Q: The target is a DUF4240 domain-containing protein from Gammaproteobacteria: MDFFEFWNICLAMGLAKHPDDLDVLGELYHHLQKPIDSEFEFGLPPGPFFGALKTAKIVLCYANPSRDAKTAEVVASQELKDKLFAQLDGLQSYPYQIPGWDKWFKPVANSLFDGNCELASKHICVFNLVPYASTNMDQVQSFATSLPSVWAAQEYLRRTLIPQALREEILLVMCRSSQLWGLQTPHGSANIVINKTRVGFTDETKKRIKAWRNSMNLN

The starting design is a 67-residue minibinder: MVKEIIIKENGYTVTIFAYFDEKDPDKVINYAIMIKKPTGKLYHMYAKDYETLESIIELLKKYKVIN

How does it sit on the target?

A: It has no reliable placement, so its contacts are unknown. All structures here are computed, and the effect of each substitution is inferred from a modelled interface rather than measured.

Q: Does K36V, in the binder's third strand, hurt or help binding?

A: It is predicted to hurt. Trading a long, charged lysine for a short, branched valine leaves the placement unresolved, so contacts cannot explain the decline.

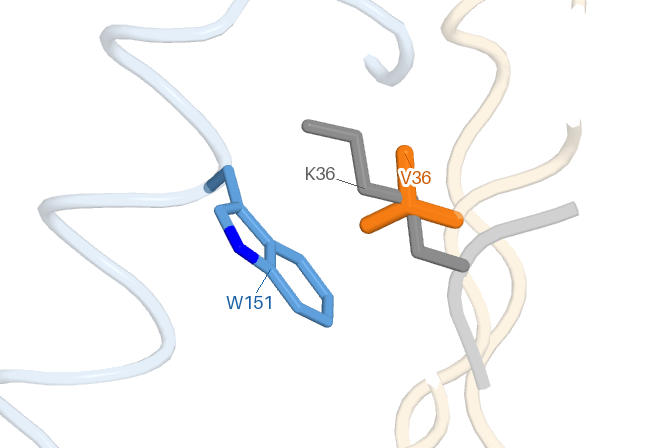
K36V near target W151, with the old side chain gray, the new one orange and the target blue. These views use one predicted model apiece and draw its polar contacts as dashes; the text counts only contacts that most of the models share.

Q: Does Y19F, in the second strand, damage binding?

A: It does; predicted binding suffers. The ring loses its hydroxyl, but with neither design clearly docked, the reason stays open.

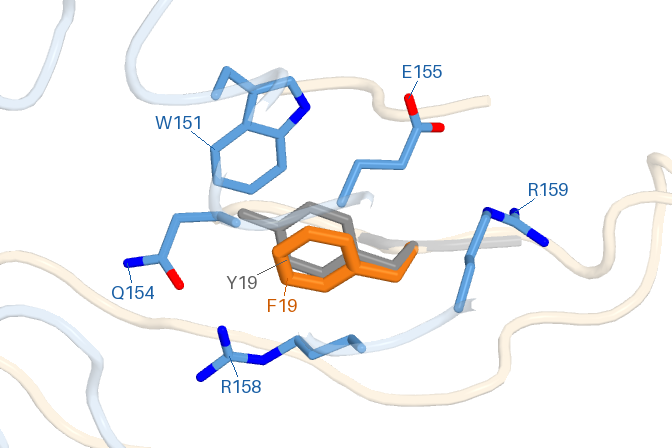
Y19F near target W151, E155 and R158, with the old binder laid onto the new pose.

Q: Is pairing A32L in the third strand with L42V in the fourth a downgrade from the start?

A: Yes, a predicted downgrade. One hydrophobic side chain grows and another shrinks, the placement remains uncertain, and their effects cannot be separated.

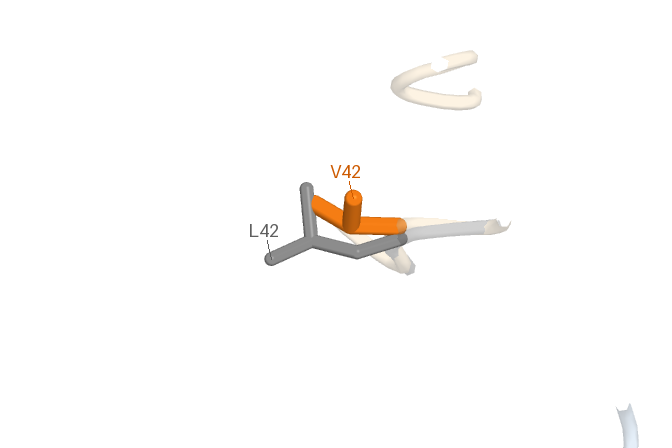
L42V, with the old binder laid onto the new pose and no target residue close enough to draw.

Q: Suppose E4Q removes a negative charge from the first strand. Is that an upgrade?

A: No, a computed downgrade, again with no dependable contacts to explain it. The starting sequence remains the working design.

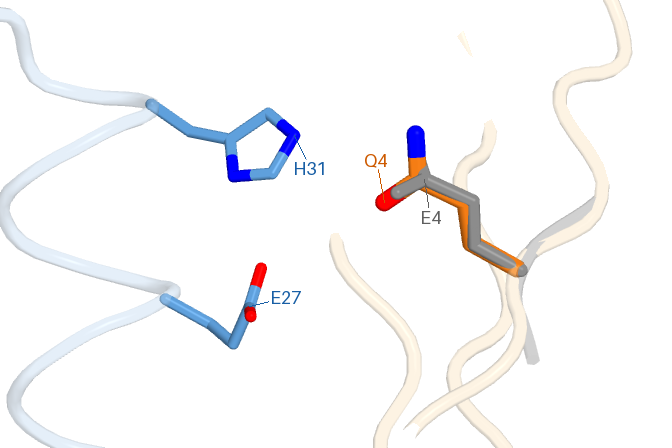
E4Q near target E27 and H31, with the old binder laid onto the new pose.

Q: N30F replaces a small polar residue in the third strand with an aromatic one. Does it hurt or help?

A: It helps greatly in the prediction. The binder now takes a definite position, with its F30 against target L166 and H187. The ring probably supplies a nonpolar anchor that asparagine cannot. This variant becomes the working design.

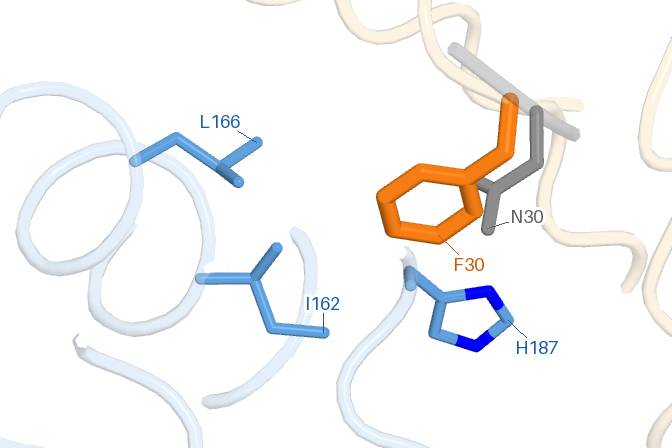
N30F with target I162, L166 and H187.

Q: F30G takes that ring away from target L166 and H187. Does it damage binding?

A: It does; modelled binding suffers badly. Glycine makes no lasting contact, binder H44 leaves target R158, and binder Y46 loses its hydrogen bonds to target R158 and the G182 backbone. The ring seems to steady the neighbouring interface, and glycine may also loosen the strand.

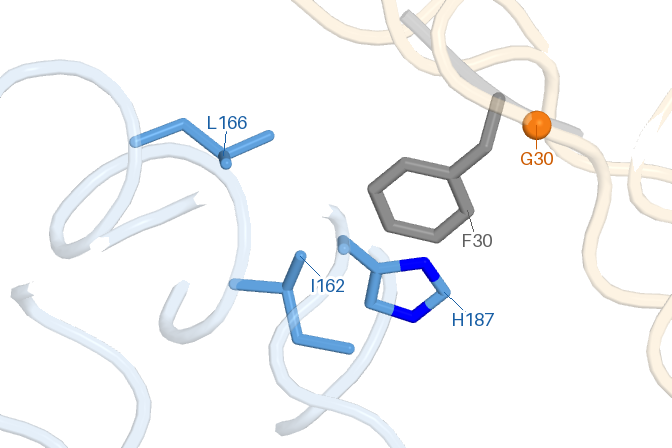
F30G with target I162, L166 and H187.

Q: Binder F17, in the second strand, rests against target R158 and R159. Should F17K count as a downgrade?

A: Yes, a large predicted downgrade, and the binder's position becomes uncertain. An aromatic face can lie along arginine side chains, whereas lysine likely brings charge repulsion.

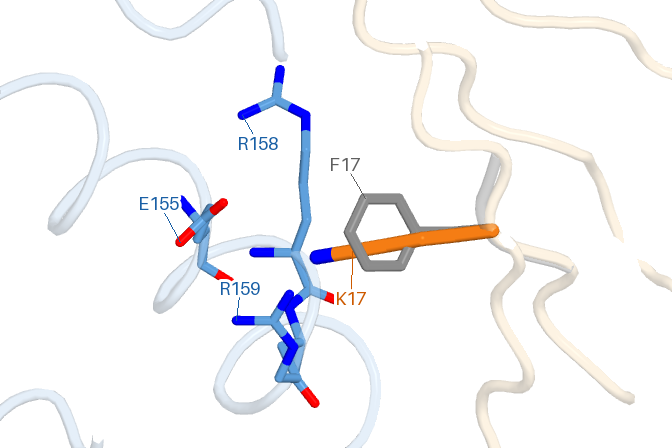
F17K laid onto the earlier design's pose, with target E155, R158 and R159.

Q: Binder Y19 hydrogen-bonds to the backbone of target R158 and touches I162, P163 and L166. Would Y19M be an upgrade?

A: No, a steep computed downgrade. Methionine touches all those residues, and binder A32 gains contact with target R158, but the hydrogen bond disappears. That bond, the flat ring or both probably matter.

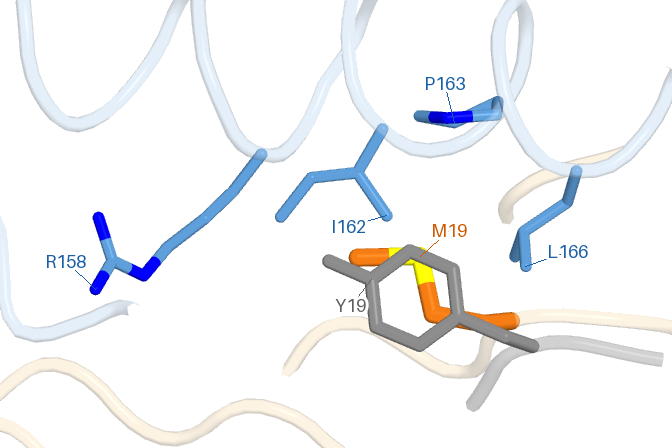
Y19M with target R158, I162, P163 and L166.

Q: Binder T15, also in the second strand, has no consistent target contact. Does T15I hurt or help?

A: It is predicted to help. Isoleucine reaches target W151 and E155, although binder F30 slips off target L166. A larger, nonpolar side chain plausibly covers the tryptophan better while keeping the branched shape that suits a strand. T15I is carried forward.

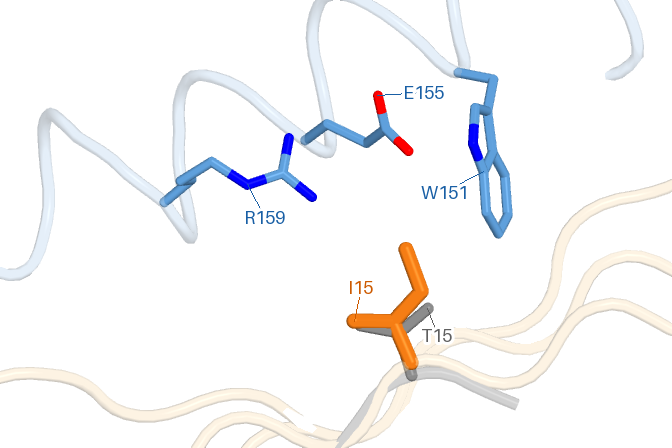
T15I with target W151, E155 and R159.

Q: Binder K36 and L42 both lean on target W151. Do K36R and L42I together damage binding?

A: They don't; predicted binding improves, and both are kept. Both still meet target W151, and binder I42 adds target V150. Binder T13 also reaches that tryptophan, and F30 regains target L166. Fuller coverage of the patch may explain the gain, but neither substitution can be credited alone.

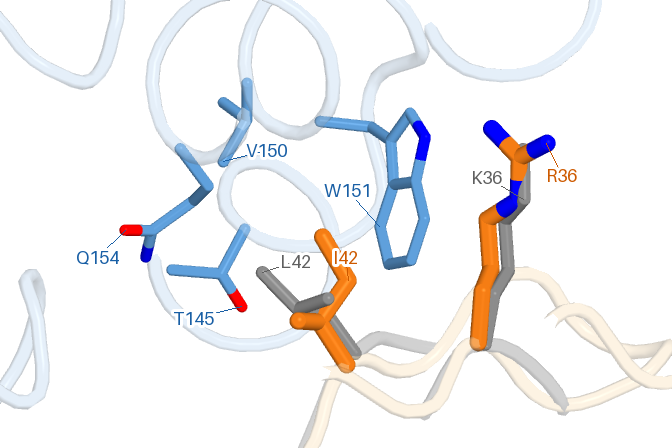
L42I and K36R with target T145, V150, W151 and Q154.

Q: Y19W enlarges the ring that bonds to the target's R158 backbone and lies on I162, P163 and L166. Is it a downgrade?

A: Yes, a severe one in the model. Tryptophan keeps those interactions, and binder E4 gains contact with target R159. However, binder F17, F30 and H44 lose their packing against target R159, L166 and R158, respectively. The extra bulk appears to disturb the surrounding fit.

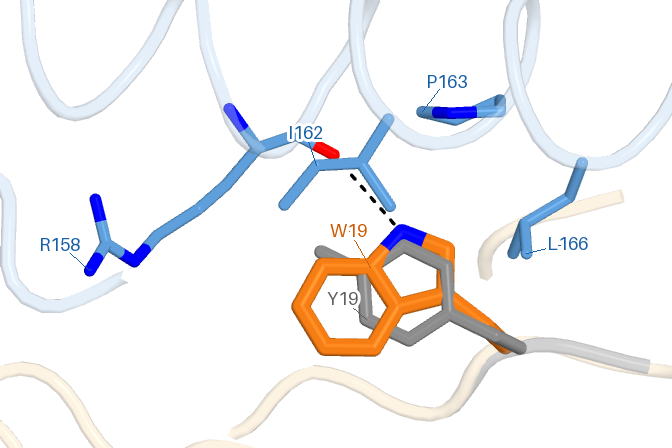
Y19W with target R158, I162, P163 and L166.

Q: Binder M34, in the third strand, sits among target W151, Q154, E155 and R158. Would M34L be an upgrade?

A: Yes, a predicted upgrade, and it joins the working design. Leucine keeps the same partners. Binder H44 gives up target Q154 for a hydrogen bond to the L180 backbone and contact with W181, while binder F30 loses target L166. The less flexible leucine may fit more snugly, or the benefit may come through the rearranged histidine.

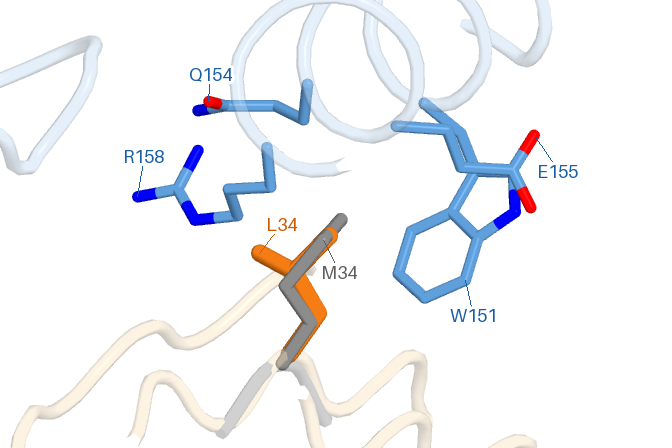
M34L with target W151, Q154, E155 and R158.

Q: Binder F17 lies on target R158 and R159, and binder R36 on target W151. Does combining F17V with R36Q hurt or help?

A: It hurts predicted binding greatly, and no clear docking remains. Losing the aromatic ring is a plausible cause, given F17K, but R36Q could contribute.

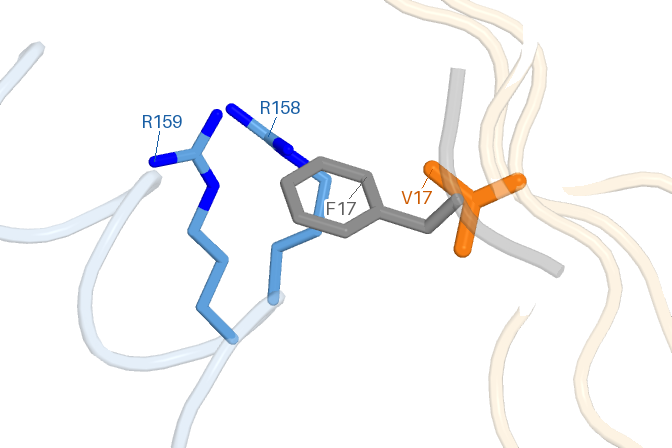
F17V with target R158 and R159.

Q: Binder I15 touches target W151 and E155. Does I15W damage binding?

A: It does; computed binding falls sharply. Tryptophan keeps both partners and adds target R159, while binder L34 loses target E155. Crowding is a possible reason: threonine seems too small or polar here, and tryptophan too large.

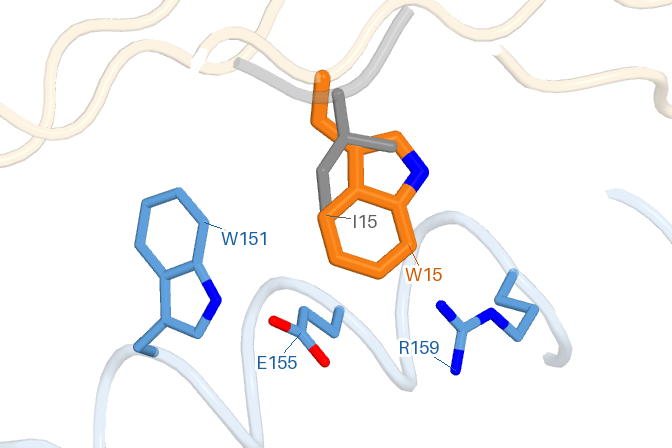
I15W with target W151, E155 and R159.

Q: Binder M45, in the fourth strand, makes no regular contact with the target. Is M45R a downgrade?

A: Yes, a modelled downgrade. Arginine finds no steady partner either, and target L166 trades binder I29 for F30. These contacts do not really explain the loss.

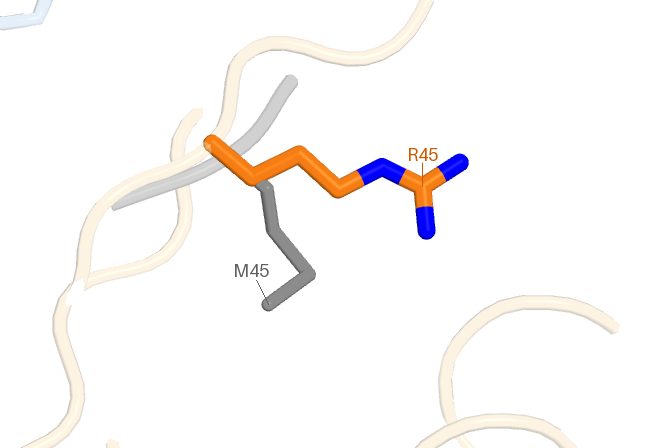
M45R, with no target residue close enough to draw.

Q: Suppose R36Y replaces the binder arginine lying on target W151. Is that an upgrade?

A: No, the prediction is more of a wash, so R36 stays. Tyrosine keeps target W151 and hydrogen-bonds to E155, but the binder shifts. Its F30 reaches target I162, its Y43 meets target W151, and its H44 hydrogen-bonds to target T145. Meanwhile binder T13 and I15 leave the tryptophan, and I15 also loses target E155. The gains and losses seem to cancel.

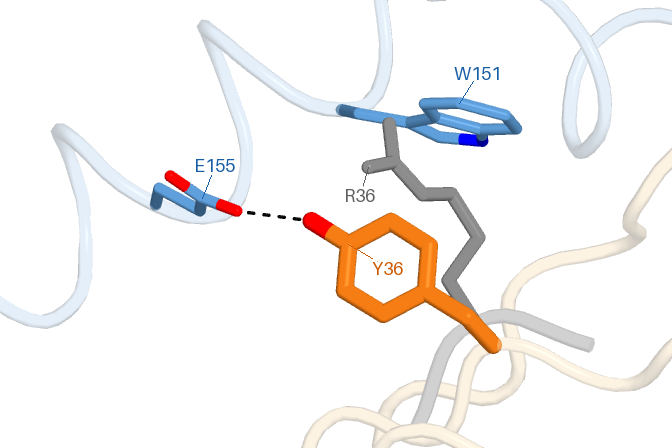
R36Y with target W151 and E155.

Q: Binder F17 and Y19 together cover target R158, R159, I162, P163 and L166. Does F17S with Y19I hurt or help?

A: It is expected to hurt badly, and the binder no longer settles in a reliable position. Removing both rings and the tyrosine hydroxyl probably strips away much of its hold on this helix, though each substitution's share is unknown.

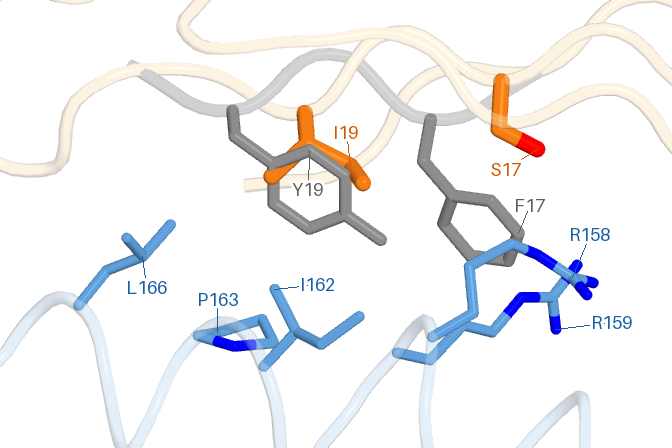
Y19I and F17S with target R158, R159, I162, P163 and L166.

Q: Binder L34 meets target W151, Q154, E155 and R158. Binder H44, in the fourth strand, hydrogen-bonds to the backbone of target Q179 and L180 and touches W181 and G182. Does L34M with H44K damage binding?

A: It does; predicted binding suffers heavily, and the placement becomes unclear. Earlier designs dock with M34, which casts suspicion on H44K, although it is not isolated here. A flexible, charged lysine may be unable to reproduce the histidine's compact hydrogen-bonding geometry.

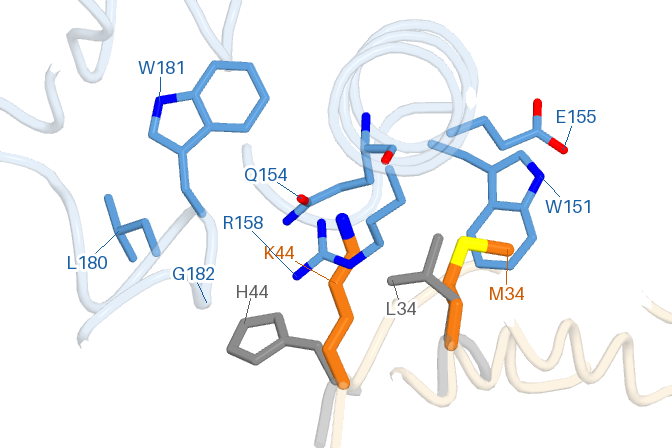
H44K and L34M laid onto the earlier design's pose, with target W151, Q154, R158, L180 and W181.

Q: Which design comes out best overall?

A: The working design carrying T15I, N30F, M34L, K36R and L42I has a confidently modelled interface and is predicted to bind far better than the start. Its sequence is: MVKEIIIKENGYTVIIFAYFDEKDPDKVIFYAILIRKPTGKIYHMYAKDYETLESIIELLKKYKVIN

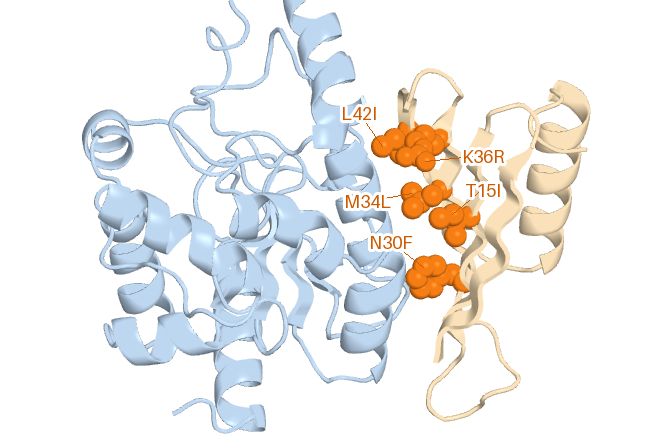
The whole final complex, with the target pale blue, the binder pale orange and the side chains that differ from the start as orange spheres.

Q: What does this target want from a binder?

A: The predictions favor a sheet of aromatic and branched hydrophobic side chains laid across the target's helices and an adjoining loop. Binder position 30 favors phenylalanine against target H187, and position 17 favors it along target R158 and R159. Position 19 favors tyrosine, which combines a hydrogen bond to the target's R158 backbone with a fit against I162, P163 and L166.

Around target W151, the predictions favor medium-sized hydrophobic residues: isoleucine at binder position 15 and leucine at 34. Binder I42 and R36 are favored as a pair, with tyrosine about as good at 36. Binder H44 and Y46 supply hydrogen bonds to the target backbone at Q179, L180 and G182, and binder E4 forms a salt bridge with target R159.

The predictions argue against removing the rings at binder positions 17, 19 and 30, placing tryptophan at 15 or 19, and introducing lysine at 17, arginine at 45 or, probably, lysine at 44. A side chain that fits alongside its neighbours appears to matter more than one that reaches extra target residues.